Researcher: The surface this nanobody covers is a mostly helical face of a ribosomal subunit interface protein from unclassified Betaproteobacteria, where a patch of glycine and alanine lies among charged side chains.

The target sequence is: MDLPLQITWRGIARSEGLEAAIREKAAKLQQLYERIVRCKVVVELAGRHKNQGNPYVVRVELKLPGSDITASGEHSEDVRVALRDAFEAARRRLQDFARGQRDAA

The starting nanobody is: EVQLVESGGGLVQPGGSLRLSCAASDYPVSTRINGWYRQAPGKGREFVAAIGTSGVTAYADSVKGRFTISRDNSKNTVYLQMNSLRAEDTAVYYCAAFSEVSPEDDYWGQGTQVTVSS

In silico complex, binder last:
Amino acid sequence: MDLPLQITWRGIARSEGLEAAIREKAAKLQQLYERIVRCKVVVELAGRHKNQGNPYVVRVELKLPGSDITASGEHSEDVRVALRDAFEAARRRLQDFARGQRDAA
Amino acid sequence: EVQLVESGGGLVQPGGSLRLSCAASDYPVSTRINGWYRQAPGKGREFVAAIGTSGVTAYADSVKGRFTISRDNSKNTVYLQMNSLRAEDTAVYYCAAFSEVSPEDDYWGQGTQVTVSS
């Protein structure tokens, strides 16, 4: 079952390579836990730093049955590193959630 | 230098099928995210499908259930099987290889035309 995915770009133009990576990483999470209801990803470059040197921030929200997981990553120059870190954090929290479900049973 | 060569495009009637191939040189297809994008006249290039280094696949909602991306590592080739084609699938289809870390390492083919017309 394919995962509903929404990608929002704030302060940064859409990138085909980044979009493909986001979609593949979301599919990987669905393989870990097939009951993910939806995935939202925000890719952001905040413009408050005086030289526009604010970090790239990627936020990942996973809606689960009865819960939500939110994770993020940031990097000063490389949005793909921020993306990698955000999804790795989401993966770890998803794995912990899935293990908790099995143990509670 | 990396080269990606698409083939398999053409003219097809609605409901028909095509198989696109993307032969890669100078990198193993298994070491990058491989994807297909398409661009219709007057529109931006849009995501179609991707296959990751682990073999995990992802698809745009508009093509799910109709298109299948696959990879043959022995032939260093990525494929897009397109079934149940519709007029709105008409576009130039580009294969691409994306780095997981740096966009400067992304590579694109020259594109192959797919036209779905009755």

How do they meet?

Modeller: The structures are generated by a model, and every effect on binding is a prediction drawn from them, not a measurement. Numbering is sequential along each chain, not by an antibody scheme.

The binder's Phe98 in CDR3 covers target Glu16, Gly17 and Ala20, while Ile33 in CDR1 rests on target Ala21. From the framework, Tyr37, Phe47 and Trp108 meet the same helix, and CDR2 follows it farther along. The binder's Ser99, Pro103 and Asp106 gather around target Arg80. Each round starts from the parent sequence, the best design so far.

Researcher: What comes of Tyr59Phe in CDR2 with Ser99Tyr in CDR3?

Modeller: The pair is expected to hurt binding. In the parent sequence, Tyr59 only grazes target Arg23, and Ser99 makes a backbone hydrogen bond to target Arg80. One mutation removes a hydroxyl and the other adds an aromatic ring. The variant cannot be placed reliably on the target, so its contacts are unknown, and neither mutation can be singled out.

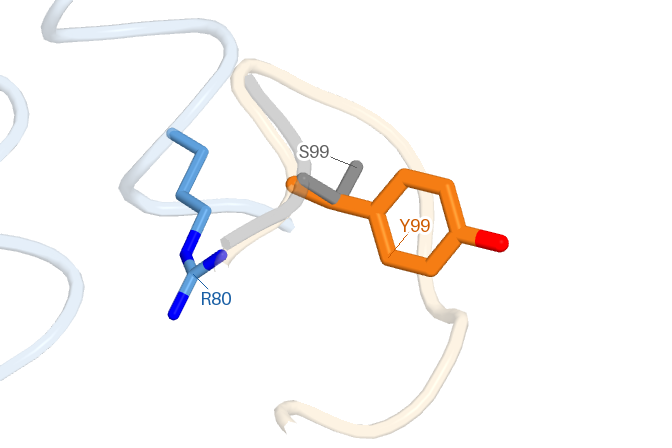
Ser99Tyr is shown beside target Arg80, with the old side chain gray, the new one orange and the target's residues blue. Here and below, any dashes link polar atoms that lie close in one sampled model; the text goes by what most predictions agree on, which may be fewer bonds.

Researcher: And Pro103Phe, in CDR3?

Modeller: That is also expected to hurt. Pro103 rests against target Arg80, and with phenylalanine no dependable binding arrangement emerges. An aromatic ring can stack on arginine, but this spot may lack the room for one.

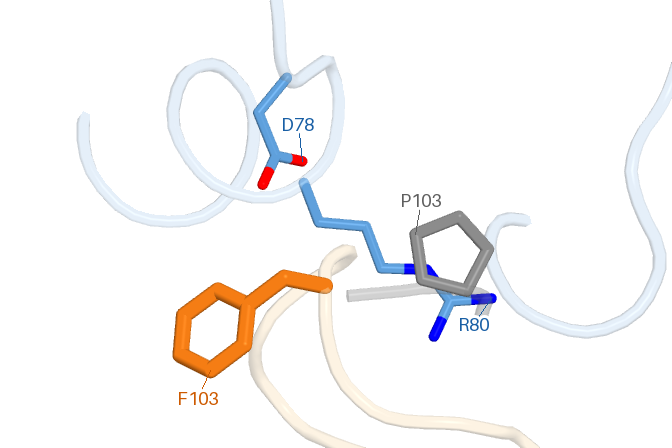
Pro103Phe is overlaid on the parent's pose, near target Asp78 and Arg80.

Researcher: How does Ala58Asn in CDR2 fare?

Modeller: It is expected to hurt badly. The alanine's methyl group lies against target Arg23, whereas the variant's placement is uncertain. Asparagine is larger and needs hydrogen bond partners, so it plausibly fits poorly where a methyl group sits snugly.

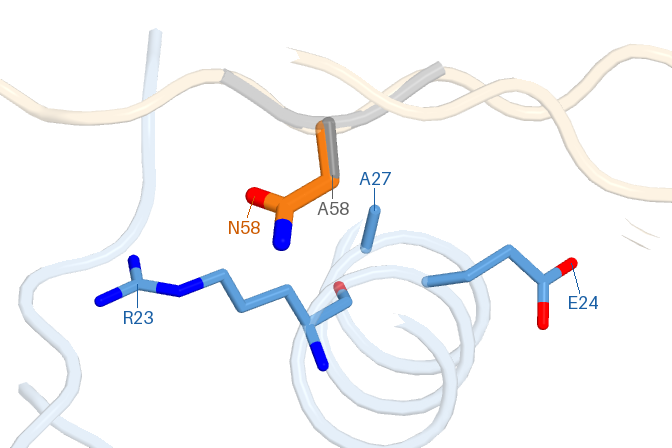
Ala58Asn is superimposed on the parent's pose, with target Arg23, Glu24 and Ala27.

Researcher: What about Gly52His, in the same loop?

Modeller: Here too the mutation is expected to hurt a great deal. Gly52 just brushes target Glu24, and the histidine variant gives no trustworthy complex. Having no side chain, glycine may let CDR2 approach the helix more closely than an imidazole ring would allow.

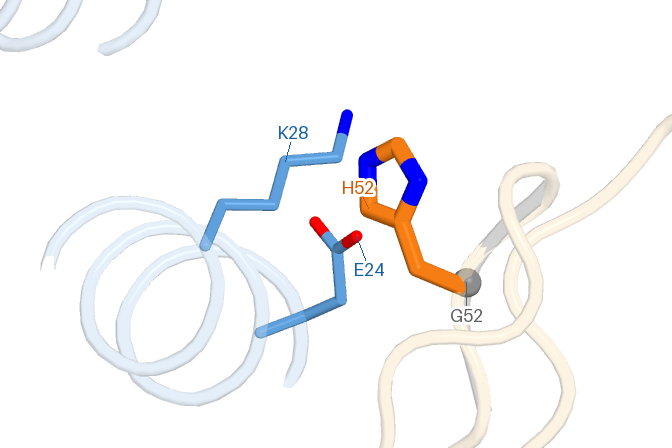
Gly52His is laid onto the parent's pose, beside target Glu24 and Lys28.

Researcher: What does Pro103Ile do in CDR3?

Modeller: Isoleucine is expected to hurt. It replaces the proline that lies against target Arg80, and its own contacts cannot be read with confidence. A branched side chain may be awkward at this point in the loop.

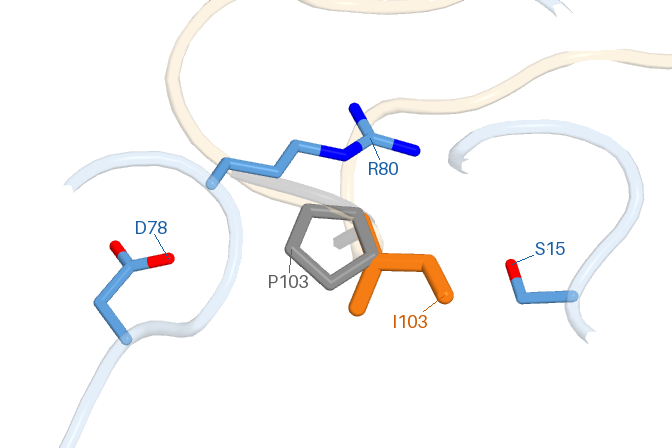
Pro103Ile appears with target Ser15, Asp78 and Arg80.

Researcher: And Pro103Leu?

Modeller: It is likewise expected to hurt. Leucine moves the branch away from the backbone, yet there is still no reliable structure to show what replaces proline's contact with target Arg80. Together with phenylalanine and isoleucine, it suggests that large hydrophobic side chains do not suit this charged edge.

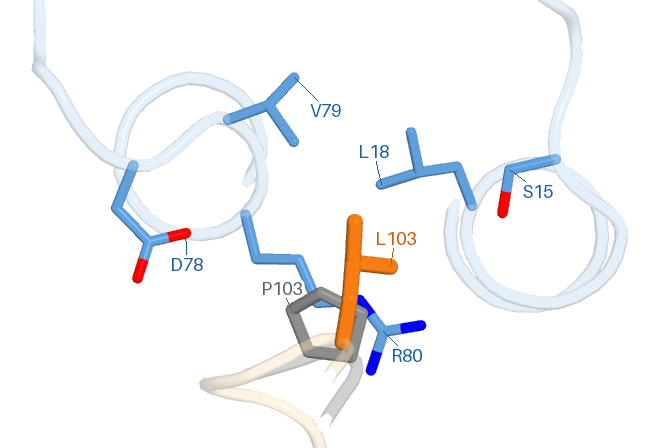
Pro103Leu is drawn among target Ser15, Leu18, Asp78, Val79 and Arg80.

Researcher: The next round pairs Arg32Tyr in CDR1 with Ser99Thr in CDR3. What happens?

Modeller: Together they are expected to hurt severely. Arg32 has no consistent target contact, while Ser99 supplies the backbone hydrogen bond to target Arg80. The variant has no settled position on the target. Threonine's extra methyl could disturb the CDR3 backbone, or losing the arginine could act indirectly, but this round cannot separate the two.

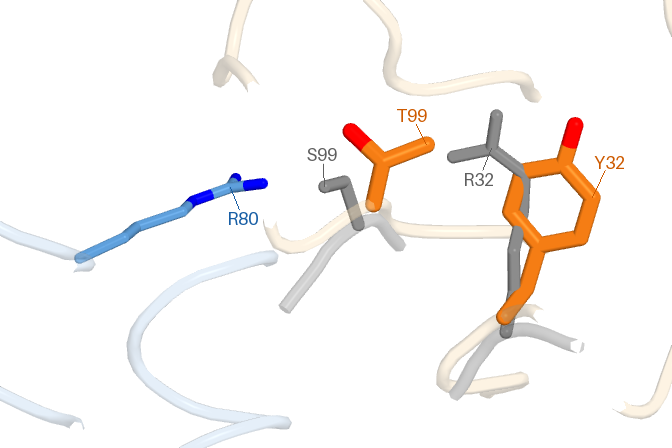
Ser99Thr and Arg32Tyr are shown with target Arg80.

Researcher: What about Thr57Ala in CDR2 with Pro103Ser in CDR3?

Modeller: This pair is expected to help, and both mutations enter the parent sequence. Ala57 skims target Ala27, as the threonine does. Ser103 only lightly touches target Asp78 and Arg80, giving up proline's closer packing, and the backbone hydrogen bond from binder Arg45 to target Arg14 disappears. These contacts do not explain the gain. A small polar residue may suit the charged surroundings of position 103, but either mutation could be responsible.

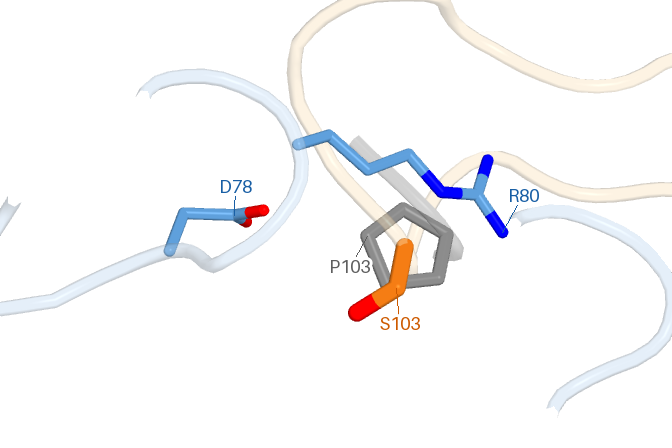
Pro103Ser is shown next to target Asp78 and Arg80.

Researcher: On that new parent, how do Ala50Val in CDR2 and Ser99Arg in CDR3 do?

Modeller: They are expected to make little difference, so neither is kept. Ala50 grazes target Ala20, whereas valine presses against both Ala20 and Glu24. Arg99 retains the backbone hydrogen bond to target Arg80, a bond that does not require a serine side chain. Elsewhere, binder Tyr37 loses its hydrogen bond to target Glu19, and binder Lys64 its salt bridge to target Asp2. The gains and losses may cancel.

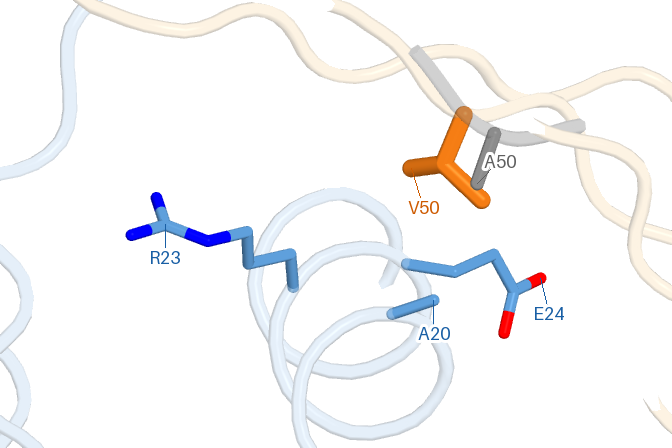
Ala50Val is drawn with target Ala20, Arg23 and Glu24.

Researcher: And Phe98Thr with Asp106Glu, both in CDR3?

Modeller: The combination is expected to hurt greatly. In the parent sequence, Phe98 covers target Glu16, Gly17 and Ala20, and Asp106 forms a salt bridge with target Arg80. No convincing complex emerges for the variant. Threonine is probably too small to cover that shallow patch, though the longer acid at 106 may share the blame.

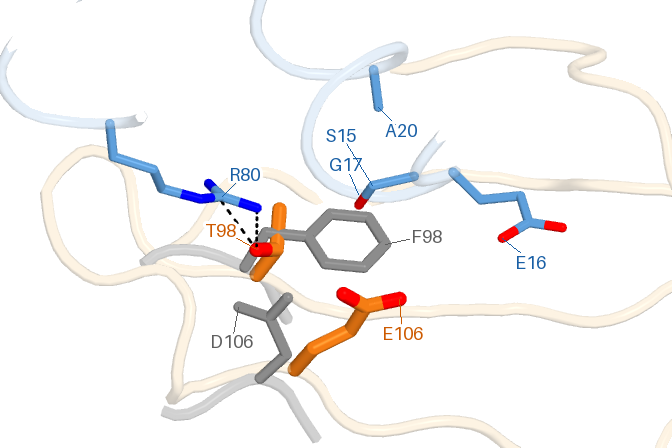
Phe98Thr and Asp106Glu appear with target Ser15, Glu16, Gly17, Ala20 and Arg80.

Researcher: What is the prediction for Val101Asp in CDR3?

Modeller: Aspartate is expected to hurt. Valine lightly touches target Asp78, Arg80, Val81 and Arg84. Aspartate brushes only the arginines and forms no salt bridge, so its charge may earn little. Binder Arg45 regains its backbone hydrogen bond to target Arg14, and binder Phe47 settles against target Glu19, so the contacts do not fully account for the decline.

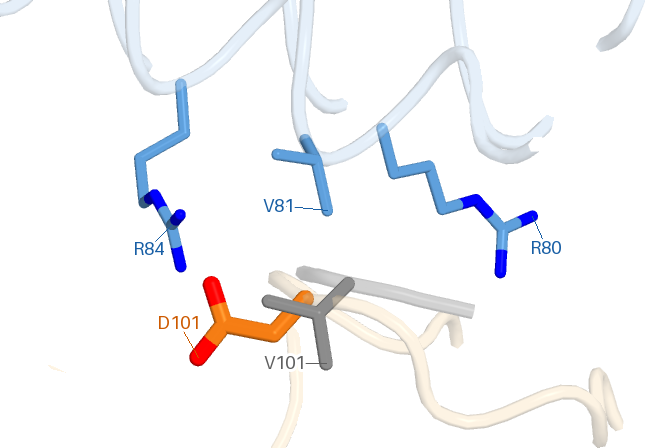
Val101Asp is shown near target Arg80, Val81 and Arg84.

Researcher: And at the neighbouring position, Glu100Leu?

Modeller: That one is expected to hurt sharply. Glu100 makes only glancing contact with target Lys25 and Arg80, and the leucine variant cannot be positioned with confidence. Since both target residues are positive, glutamate may offer a longer-range attraction that leucine lacks.

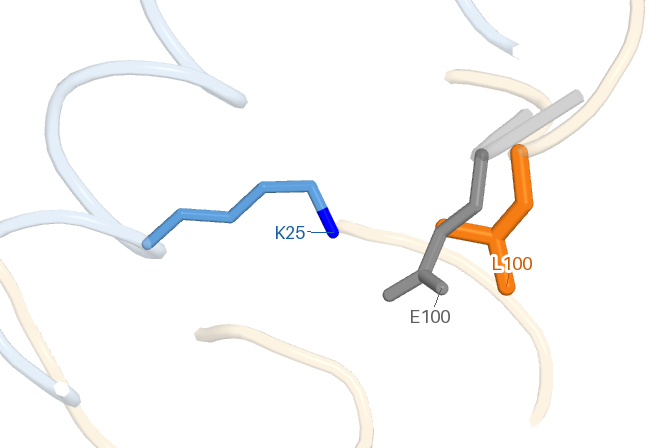
Glu100Leu is overlaid on the parent's pose, beside target Lys25.

Researcher: How about Phe98Tyr with Ser103Thr, also in CDR3?

Modeller: These are expected to hurt a great deal. Phe98 lies over target Glu16, Gly17 and Ala20, and Ser103 skims target Asp78 and Arg80, but where their replacements sit is unclear. Tyrosine might bury a hydroxyl without a partner, or threonine's branch might crowd the loop. Neither is isolated here.

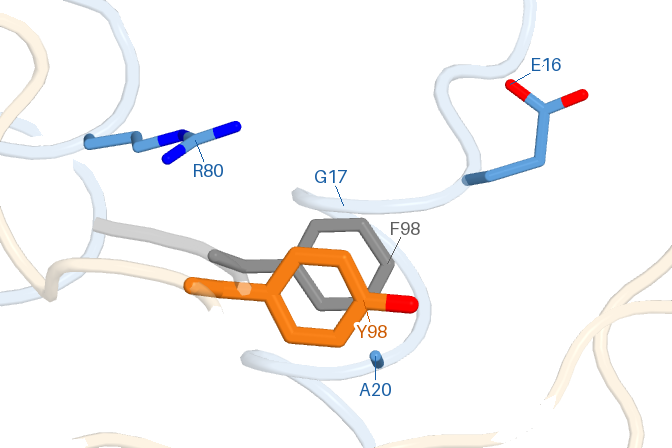
Phe98Tyr is drawn with target Glu16, Gly17, Ala20 and Arg80.

Researcher: What follows from Ser102Ala in the same loop?

Modeller: It is expected to hurt badly. Serine only grazes target Asp78 and Arg80 in the parent sequence, while alanine makes a backbone hydrogen bond to Asp78 and rests against Arg80. That looks like a gain, so the contacts do not explain the result. The lost hydroxyl may matter to the loop's shape or its polar surroundings.

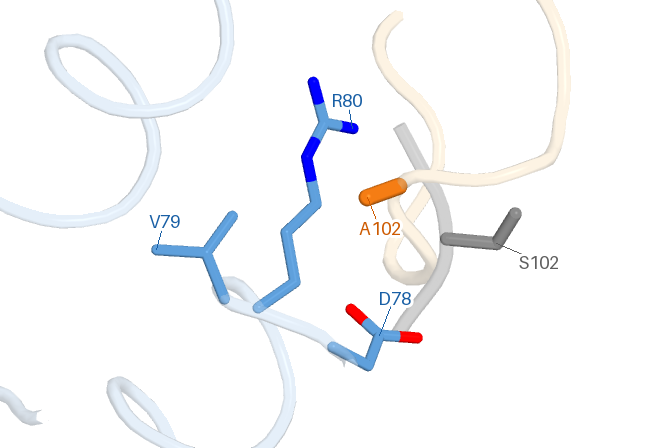
Ser102Ala appears beside target Asp78, Val79 and Arg80.

Researcher: And the CDR3 pair Ser99Thr and Asp106Leu?

Modeller: Making both is expected to hurt severely. The original residues each hold target Arg80, Ser99 by a backbone hydrogen bond and Asp106 by a salt bridge. The variant yields no dependable structure of the complex. Leucine cannot form a salt bridge, which is a plausible cause, but Ser99Thr also features in an earlier large decline and may contribute.

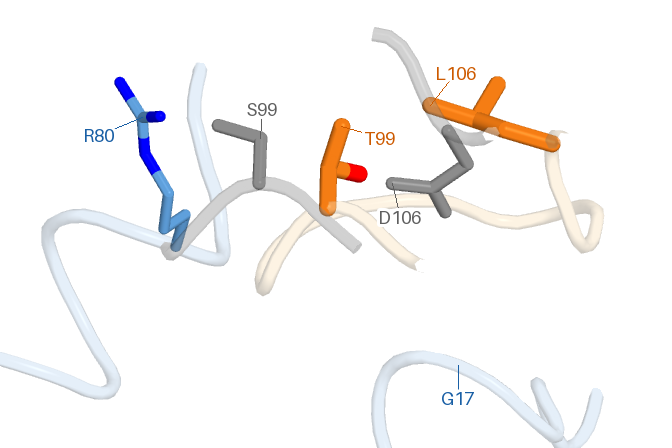
Asp106Leu and Ser99Thr are shown with target Gly17 and Arg80.

Researcher: What does Asp106Glu do on its own?

Modeller: Alone, it is expected to hurt. Glutamate preserves the salt bridge with target Arg80, but binder Tyr37 loses its hydrogen bond to target Glu19. The extra methylene may shift how the binder sits. The decline is smaller than when Phe98Thr accompanies it, which suggests that losing the ring carries its own cost.

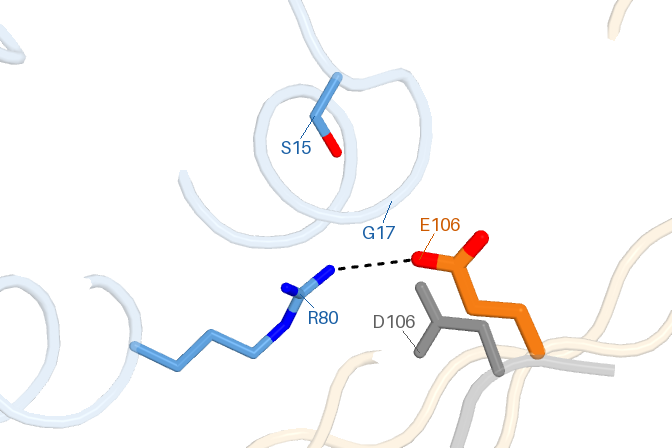
Asp106Glu is drawn with target Ser15, Gly17 and Arg80.

Researcher: What about Ile33Leu in CDR1?

Modeller: Leucine is expected to help, and it joins the parent sequence. Where isoleucine rests on target Ala21, leucine reaches Ala20 and Glu24 as well. The two side chains are the same size, so the benefit probably comes from shape: branching farther from the backbone seems to spread the methyl groups across the flat face of the helix.

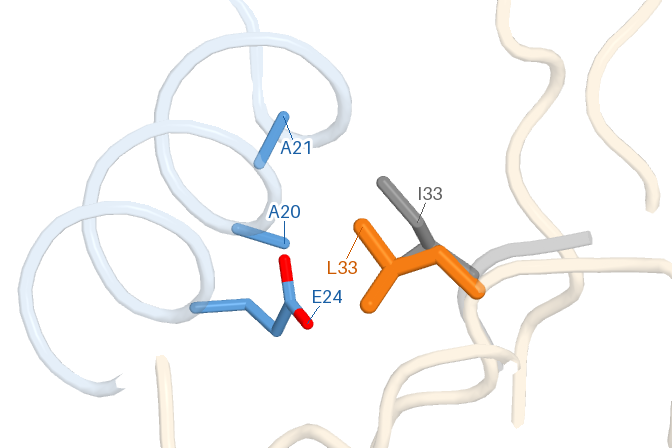
Ile33Leu is shown against target Ala20, Ala21 and Glu24.

Researcher: Which design comes out best overall?

Modeller: The one carrying Ile33Leu, Thr57Ala and Pro103Ser. Its predicted binding is far better than that of the starting nanobody, and its interface is modelled with confidence.

Its sequence is: EVQLVESGGGLVQPGGSLRLSCAASDYPVSTRLNGWYRQAPGKGREFVAAIGTSGVAAYADSVKGRFTISRDNSKNTVYLQMNSLRAEDTAVYYCAAFSEVSSEDDYWGQGTQVTVSS

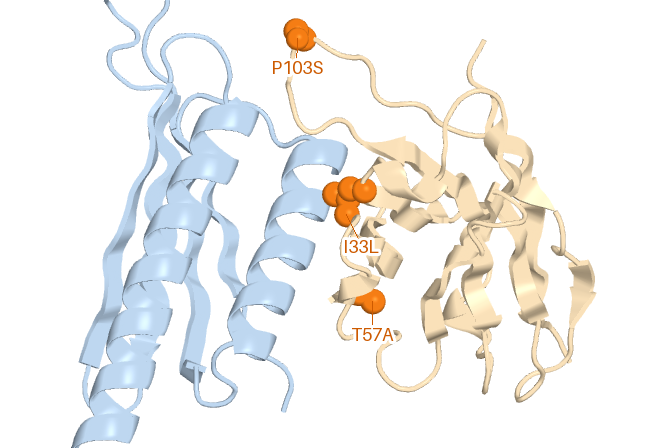
The whole final complex is shown with the target pale blue, the binder pale orange and the side chains that differ from the start as orange spheres.

Researcher: So what does this target want from a binder?

Modeller: The predictions favor well-fitted hydrophobic side chains over the target's small Gly17, Ala20 and Ala21, with phenylalanine at binder position 98 and leucine at 33. Framework aromatics extend that cover: Tyr37 hydrogen bonds to target Glu19 and the backbone of Glu16, Trp108 lies against target Glu16, and Phe47 meets target Ala20 and Arg23. In CDR2, Val56 rests on target Ala27, Lys28 and Gln31, and small residues are favored at 52 and 58.

The edges call for polar chemistry. Binder Asp106 pairs with target Arg80 and is preferred to glutamate, while Ser99 adds a backbone hydrogen bond. In the final model, binder Ser102 hydrogen bonds to target Asp78, and binder Lys64 forms a salt bridge with target Asp2.

On the binder, the predictions argue against large hydrophobic residues at 103, leucine in place of Glu100, aspartate at 101 and removing the hydroxyl at 102. They favor Ala57 and Ser103 as a pair, and keeping Phe98, although its replacements appear only alongside other mutations.